# A helical minibinder on the endoribonuclease YbeY

The binder covers a stretch of β-sheet on YbeY from Polynucleobacter, along with a neighbouring helix and an acidic loop. The surface is mixed, with leucines and aromatic rings lying close to charged side chains, and the 76-residue minibinder lays its first two helices across it.

Target: MPSQKYLVNTQFASTAIQNKWEPLLANAQLKKWIKAACKLPFEFTLRLVNAKEGLALNQAYRDGDHATNILTFSLNDEDSDLTKDTILADFVFCMPVIEKEAKAQGKEVLHHFIHLLVHGVLHAQGFDHEDPIEAEAMEALEIAILHRLKLENPYI

Starting design: MLSRSEKRRVRKIIRKLWERADENPKIIKVIKFLRDTALGVKGPEPPSEELIEEVEEALDPEERELLKELVEEARA

Here is the predicted structure of the unmutated complex.
């Protein structure tokens, strides 16, 4: 039995989140965006949450005092090329934070969401942005990916 | 570090735990423990027994057994 090569499991944390976002975030559409950023097989879970859950998760995980736009949980072994044929990761998106950021930046909310998704998918593959050189390289790759998706440069 | 098969079993548990995160955000501590264990991080702090009992409600018997096994190994 051939195995699925590209799997996305989407969780909407409430009916309100689901009603608002599911029409824009169909599974096939999510896969299209992710495939632009990830050429390897993948199994991802995308959980979309409200501000209350986003804050509570960040408090429990990092002792943070506010919700963040995205939390990323990668489950990949960096030391074995032979065991790295599928990228495994979970992403939690705090939709009200993403909406607020998009409004503050004068961007469409969906565009900002896609950028954050691409960012998280690159991170899950081992791209790093902790030093300035790696940050510039990762940013350039994000711009190129978004351009192929017909989206404008998010760093202007 | 867990085998690839064991990592996939752990991932199924993690997905189920995410579904309960709105009611009990401390579940993320179990998720972190499972991720760290799967990746071979040395000395991961196992969750409290109370928290483990709470998350077991979301798991089937096979998943519960795997979680218990990993917690026991971490405490050994």
């Amino acid at each position: 039995m051939p195995s699925q090569k590209y799997l996305v499991n989407t969780q909407f944390a409430s009916t309100a989140i689901q009603n608002k976002w599911e029409p824009l975030l169909a599974n096939a559409q999510l896969k299209k965006w992710i495939k632009a950023a990830c050429k390897l097989p993948f199994e991802f879970t995308l959980r979309l949450v409200n501000a209350k859950e986003g804050l509570a998760l960040n408090q429990a995980y990092r002792d943070g005092d506010h919700a963040t736009n995205i939390l990323t949980f990668s489950l990949n072994d960096e030391d074995s090329d032979l065991t790295k044929d599928t990228i495994l990761a979970d992403f939690v998106f705090c939709m009200p934070v993403i909406e607020k950021e998009a409004k503050a930046q004068g961007k469409e909310v969906l565009h900002h969401f896609i950028h954050l998704l691409v960012h998280g998918v690159l991170h899950a593959q081992g791209f790093d942005h902790e030093d300035p050189i790696e940050a510039e390289a990762m940013e350039a790759l994000e711009i190129a990916i978004l351009h192929r998706l017909k989206l404008e440069n998010p760093y202007i | 570090m867990l085998s690839r098969s064991e990592k996939r079993r752990v991932r199924k548990i993690i997905r189920k735990l995410w579904e309960r995160a709105d009611e009990n955000p401390k579940i993320i501590k179990v998720i972190k423990f499972l991720r760290d264990t799967a990746l071979g991080v040395k000395g991961p702090e196992p969750p409290s027994e109370e928290l483990i009992e709470e998350v077991e409600e979301a798991l089937d018997p096979e998943e519960r057994e795997l979680l218990k096994e990993l917690v026991e190994e971490a405490r050994a």

The structures and all effects on binding are a prediction model's estimates, presumably sensible, but not measurements. Each step makes replacements in the current lead, the best binder so far.

## Helix 2 and the target's L75 loop

The first step, D22->G + R35->I + A38->Q, leaves the modelled interaction about as strong as before. Isoleucine rests on target F73 and L75 as the arginine does, and the glutamine adds a hydrogen bond to the L75 backbone. Binder R11 gains a salt bridge to target E43 but loses backbone hydrogen bonds and its bridge to target D90, so the effects may cancel. The starting design remains the current lead.

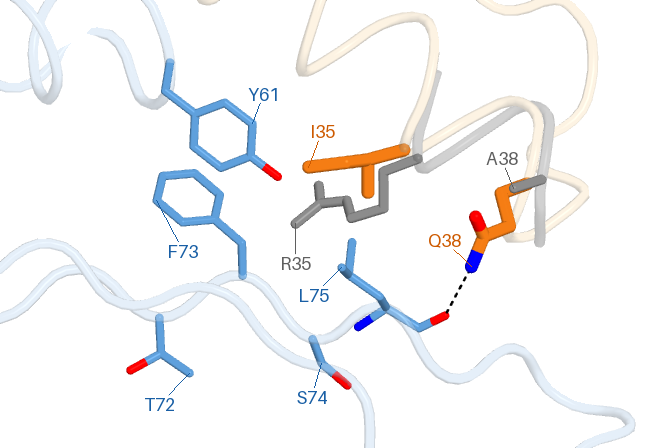
R35->I + A38->Q beside target F73 and L75, with old side chains gray, new ones orange and target residues blue. Dashes in these pictures mark polar contacts in a single prediction; a bond that most other predictions lack is treated as absent in the text.

With E19->M + L39->V, the modelled interaction weakens. Binder E19 only grazes target Q11 and R47, while L39 leans on target L75, which a shorter valine might not reach. The variant cannot be placed reliably, so that stays a guess, and both replacements are dropped.

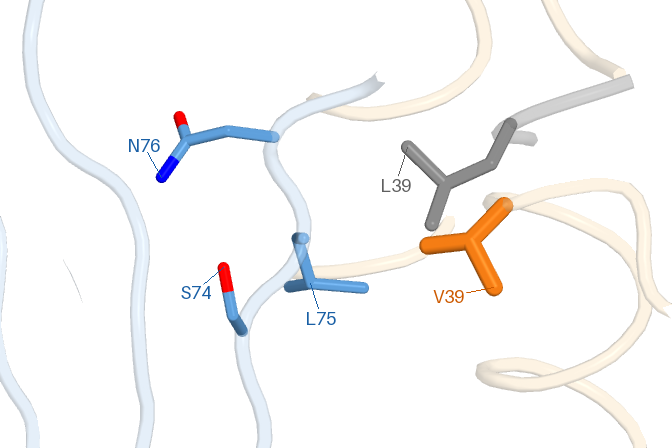
L39->V near target S74, L75 and N76.

R8->E + R35->N makes the predicted interaction far weaker and is set aside, with no dependable pose to inspect. Binder R8 has no steady contact to lose, but glutamate brings negative charge toward an acidic surface. The short, polar asparagine probably also covers target F73 and L75 poorly.

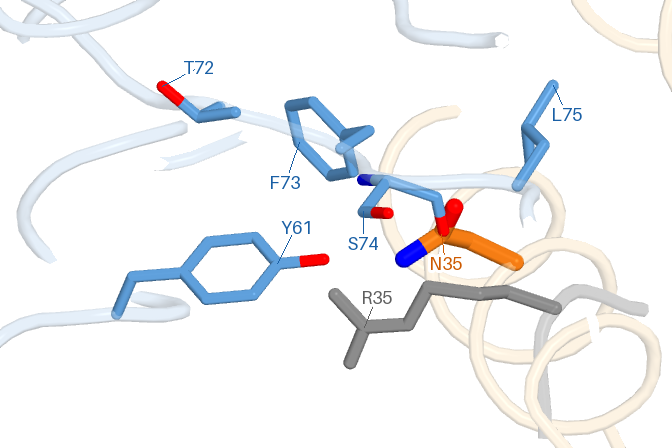
R35->N near target Y61, F73 and L75.

## The patch around target R47, F73 and D90

W18->I + R35->I weakens the modelled interaction greatly. In the current lead, W18 lies against target R47, L57, F73 and V92 and hydrogen-bonds to D90. The variant's placement is uncertain, but since isoleucine at 35 is tolerated in the first step, losing the broad ring at 18 is the likelier cause.

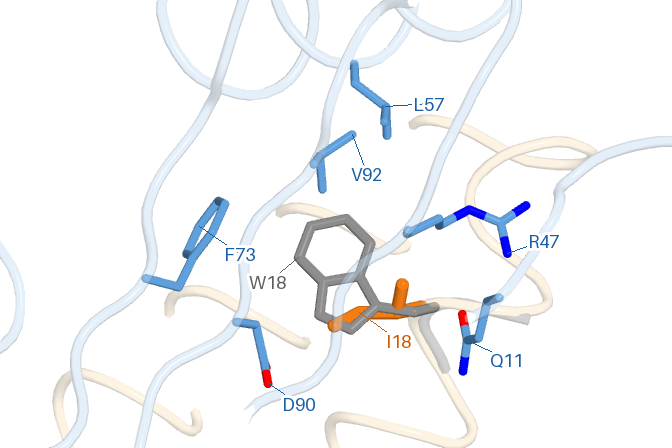
W18->I laid onto the earlier design's pose, among target R47, L57, F73 and D90.

Next comes E19->L + D22->W, and predicted binding falls sharply. Both original acids sit at the fringe of the interface, brushing target R47. Removing their charge or adding bulk there could be costly, but without a credible pose the contacts cannot say.

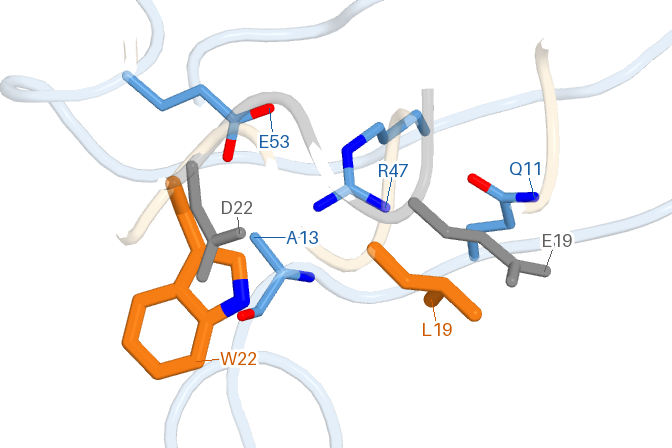
E19->L + D22->W near target Q11, A13, R47 and E53.

W18->Y + L39->K gives a weaker modelled interaction, so the starting design still leads. Tyrosine offers a smaller ring to the patch around target R47, and lysine replaces a leucine lying on target L75. The complex is again too uncertain to read, and neither replacement can be singled out.

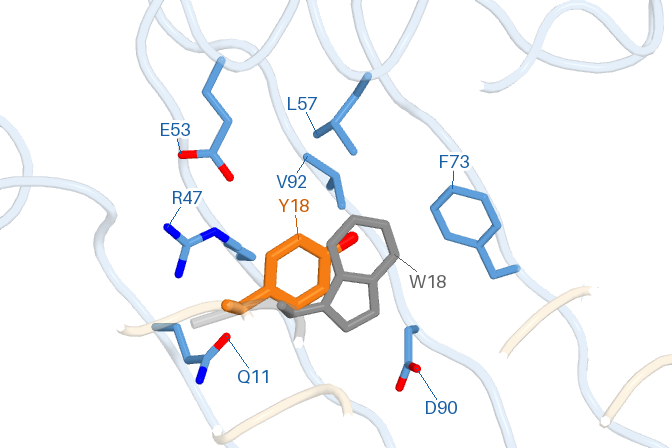
W18->Y among target R47, L57, F73 and D90.

R35->Y + L39->K gives a stronger modelled interaction and becomes the current lead. Y35 keeps the packing on target F73 and L75 and adds a hydrogen bond to D90, while binder W18 gives up its F73 contact and its own bond to D90. K39 still rests on L75, and binder R4 and K7 gain hydrogen bonds to the target backbone. A ring tipped with a hydroxyl plausibly suits a greasy patch bordered by an acid, although the tyrosine is not tested alone.

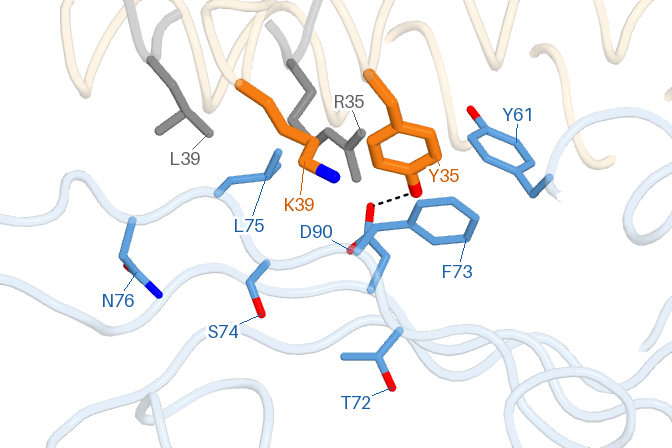
R35->Y + L39->K against target F73, L75 and D90.

## The flanks, at target L88 and E53

After R4->Q + R15->G, the modelled interaction is weaker, and the pair is not kept. Glutamine still touches target L88 but lacks the arginine's hydrogen bond to the backbone of target T86. Glycine preserves the backbone bond to target Q11 but has no side chain to lay on target T45. Either loss could matter, as could glycine's tendency to loosen a helix.

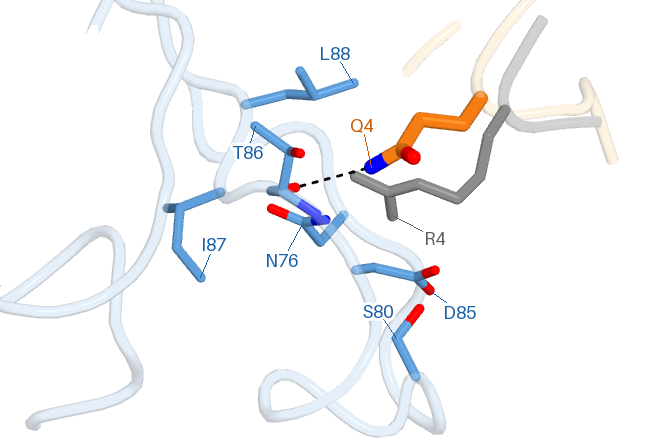
R4->Q near target D85, T86 and L88.

A21->F + L34->G makes the modelled interaction far stronger, and both are carried forward. Where alanine scarcely reaches target E53, phenylalanine spreads over K52, E53 and A56 of the target helix; even charged residues offer carbon stems for a ring to lie on. Binder position 34 has no steady contact before or after. The new packing is the natural explanation, though an indirect effect of the glycine cannot be excluded.

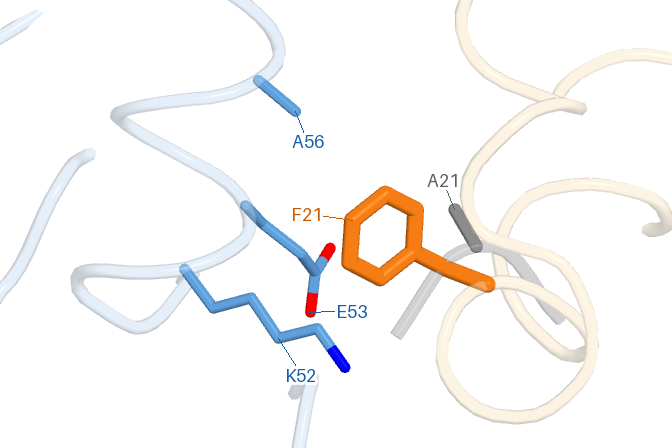
A21->F beside target K52, E53 and A56.

With R8->Y + F21->L, predicted binding becomes much weaker than in the current lead. Leucine holds on to target E53 but loses K52 and A56. Tyrosine trades the R8 salt bridge with target E43 for a hydrogen bond and touches target L88, while binder R11 also loses its bridge to E43. Reduced coverage of the helix and lost charge pairing may both contribute.

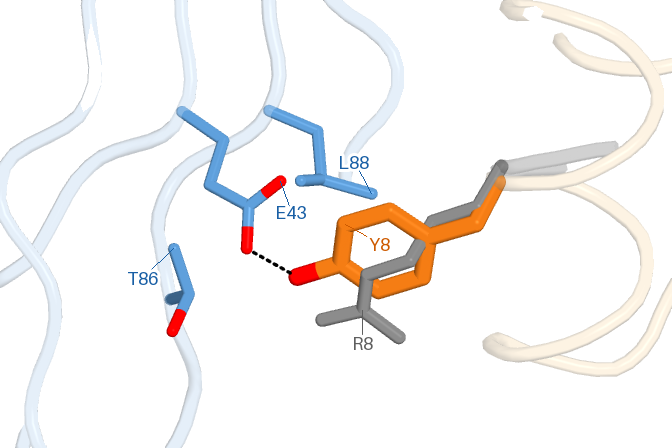
R8->Y near target E43, T86 and L88.

## The sheet at target E43, A89 and D90

R11->Q + W18->Y makes no appreciable difference to the modelled interaction, so the current lead stays. Glutamine reproduces the arginine's hydrogen bonds to the backbone of target E43 and A89, and gives up the salt bridges for a hydrogen bond to D90. Tyrosine keeps the tryptophan's contacts with target R47 and L57. Hydrogen bonding, more than charge, seems to count at binder position 11.

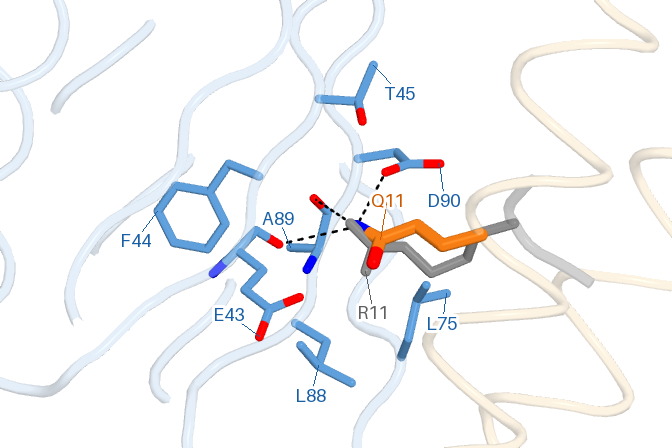
R11->Q over target E43, A89 and D90.

R11->Q + W18->Y + A58->V strengthens the modelled interaction, and all three enter the current lead. Binder Q11 and Y18 make the same contacts as in the previous step, so the valine is what separates the two variants. It sits in helix 3 with no steady hold on the target. Binder M1 now touches target D77, but the contacts do not really explain the gain.

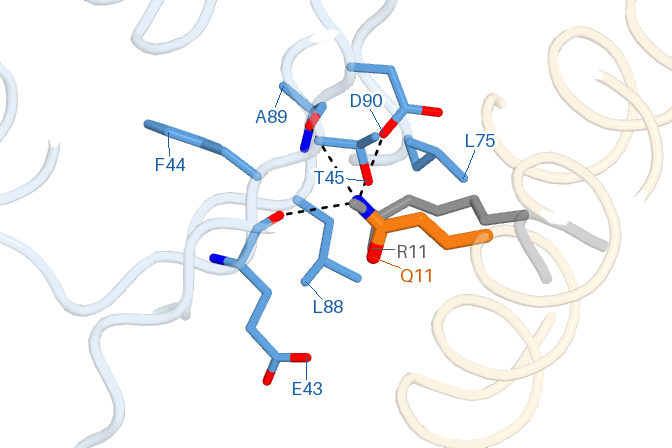
R11->Q among target E43, L75, A89 and D90.

## The rim, at target D85, Q11 and Y61

Predicted strength is essentially unchanged by R4->M + F21->W, and neither is adopted. Methionine exchanges a salt bridge with target D85 for packing along D85, T86 and L88. Tryptophan covers target E53 and A56, as phenylalanine does in the current lead, and reaches K52 too. That site appears to accept either large ring.

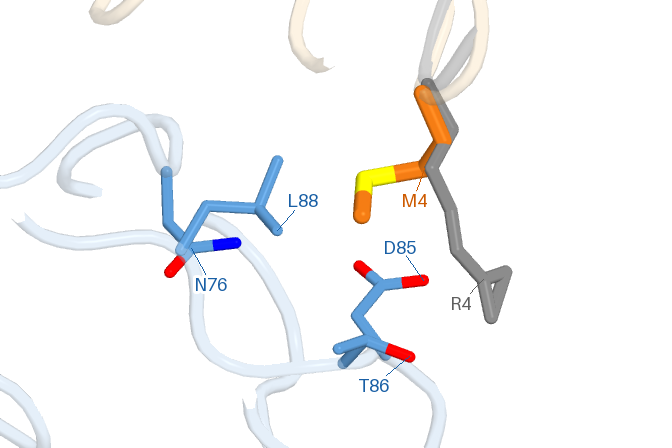
R4->M beside target D85, T86 and L88.

E19->K + K32->D leaves the modelled interaction far weaker, with no trustworthy pose. In the current lead, E19 hydrogen-bonds to target Q11, and K32 lies along target A60 and Y61. Lysine at 19 might be repelled by target R47, and aspartate is probably too short to replace the packing at 32.

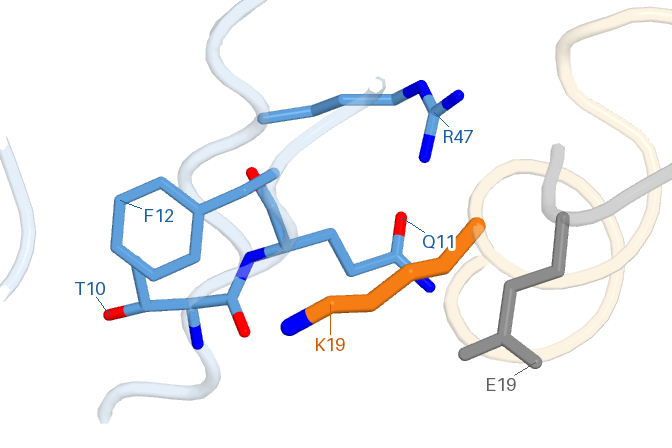
E19->K laid onto the earlier design's pose, near target Q11 and R47.

R4->M + I31->R weakens the modelled interaction. Methionine again swaps the salt bridge for packing, and position 31 only skims the target with either side chain. Elsewhere, binder Y18 loses its backbone bond to target R47, while binder R15 and F21 lose target T45 and E53, respectively. Since methionine is tolerated earlier, the arginine is the likelier culprit, perhaps by unsettling helix 1.

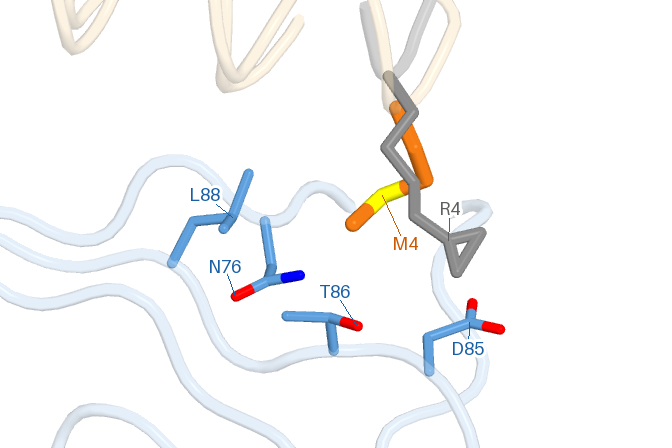
R4->M near target N76, T86 and L88.

R4->E + R8->K + I14->F brings a large drop in predicted binding and is discarded. Glutamate puts like charge where R4 pairs with target D85, lysine alters the partner of target E43, and phenylalanine adds bulk where I14 just reaches target D90. Repulsion and crowding are both plausible, but the binder has no reliable placement to confirm either.

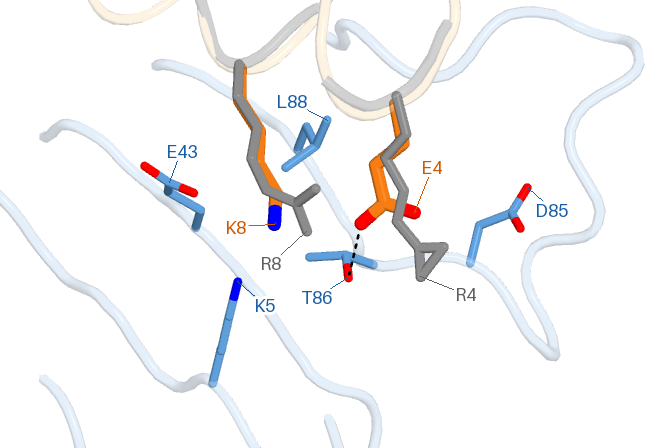
R4->E + R8->K near target E43, D85 and L88.

## The whole interface

The best design comes from the twelfth step and carries R11->Q + W18->Y + A21->F + L34->G + R35->Y + L39->K + A58->V. Its modelled interaction is far stronger than the starting design's, and its interface is predicted with confidence.

Final design: MLSRSEKRRVQKIIRKLYERFDENPKIIKVIKFGYDTAKGVKGPEPPSEELIEEVEEVLDPEERELLKELVEEARA

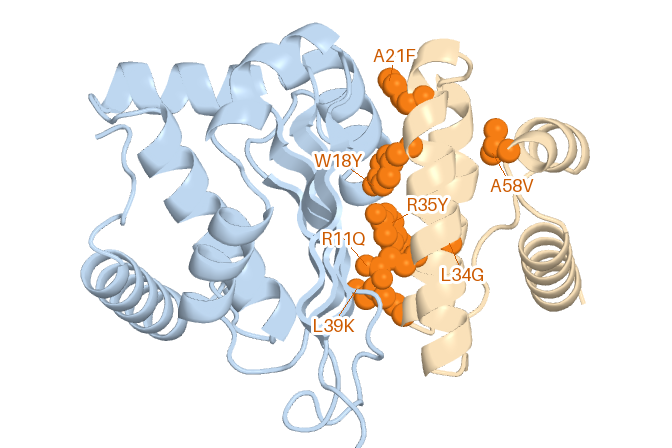
The final complex, with the target pale blue, the binder pale orange and side chains that differ from the start as orange spheres.

The predictions favor aromatic side chains at binder positions 18, 21 and 35: tyrosine or tryptophan against target R47 and L57, phenylalanine or tryptophan on target E53 and A56, and tyrosine linking target F73 and L75 to D90. Binder position 11 suits glutamine or arginine, donating hydrogen bonds to the sheet's backbone. Around these, the models favor arginine at 8 and 15, glutamate at 19, lysine at 32, and arginine or methionine at 4.

They disfavor acids at binder positions 4, 8 and 32, aliphatic substitutes for the rings at 18 and 21, a short polar residue at 35, and arginine at 31. Most of these preferences come from replacements made together, so each is an inference that may depend on its neighbours.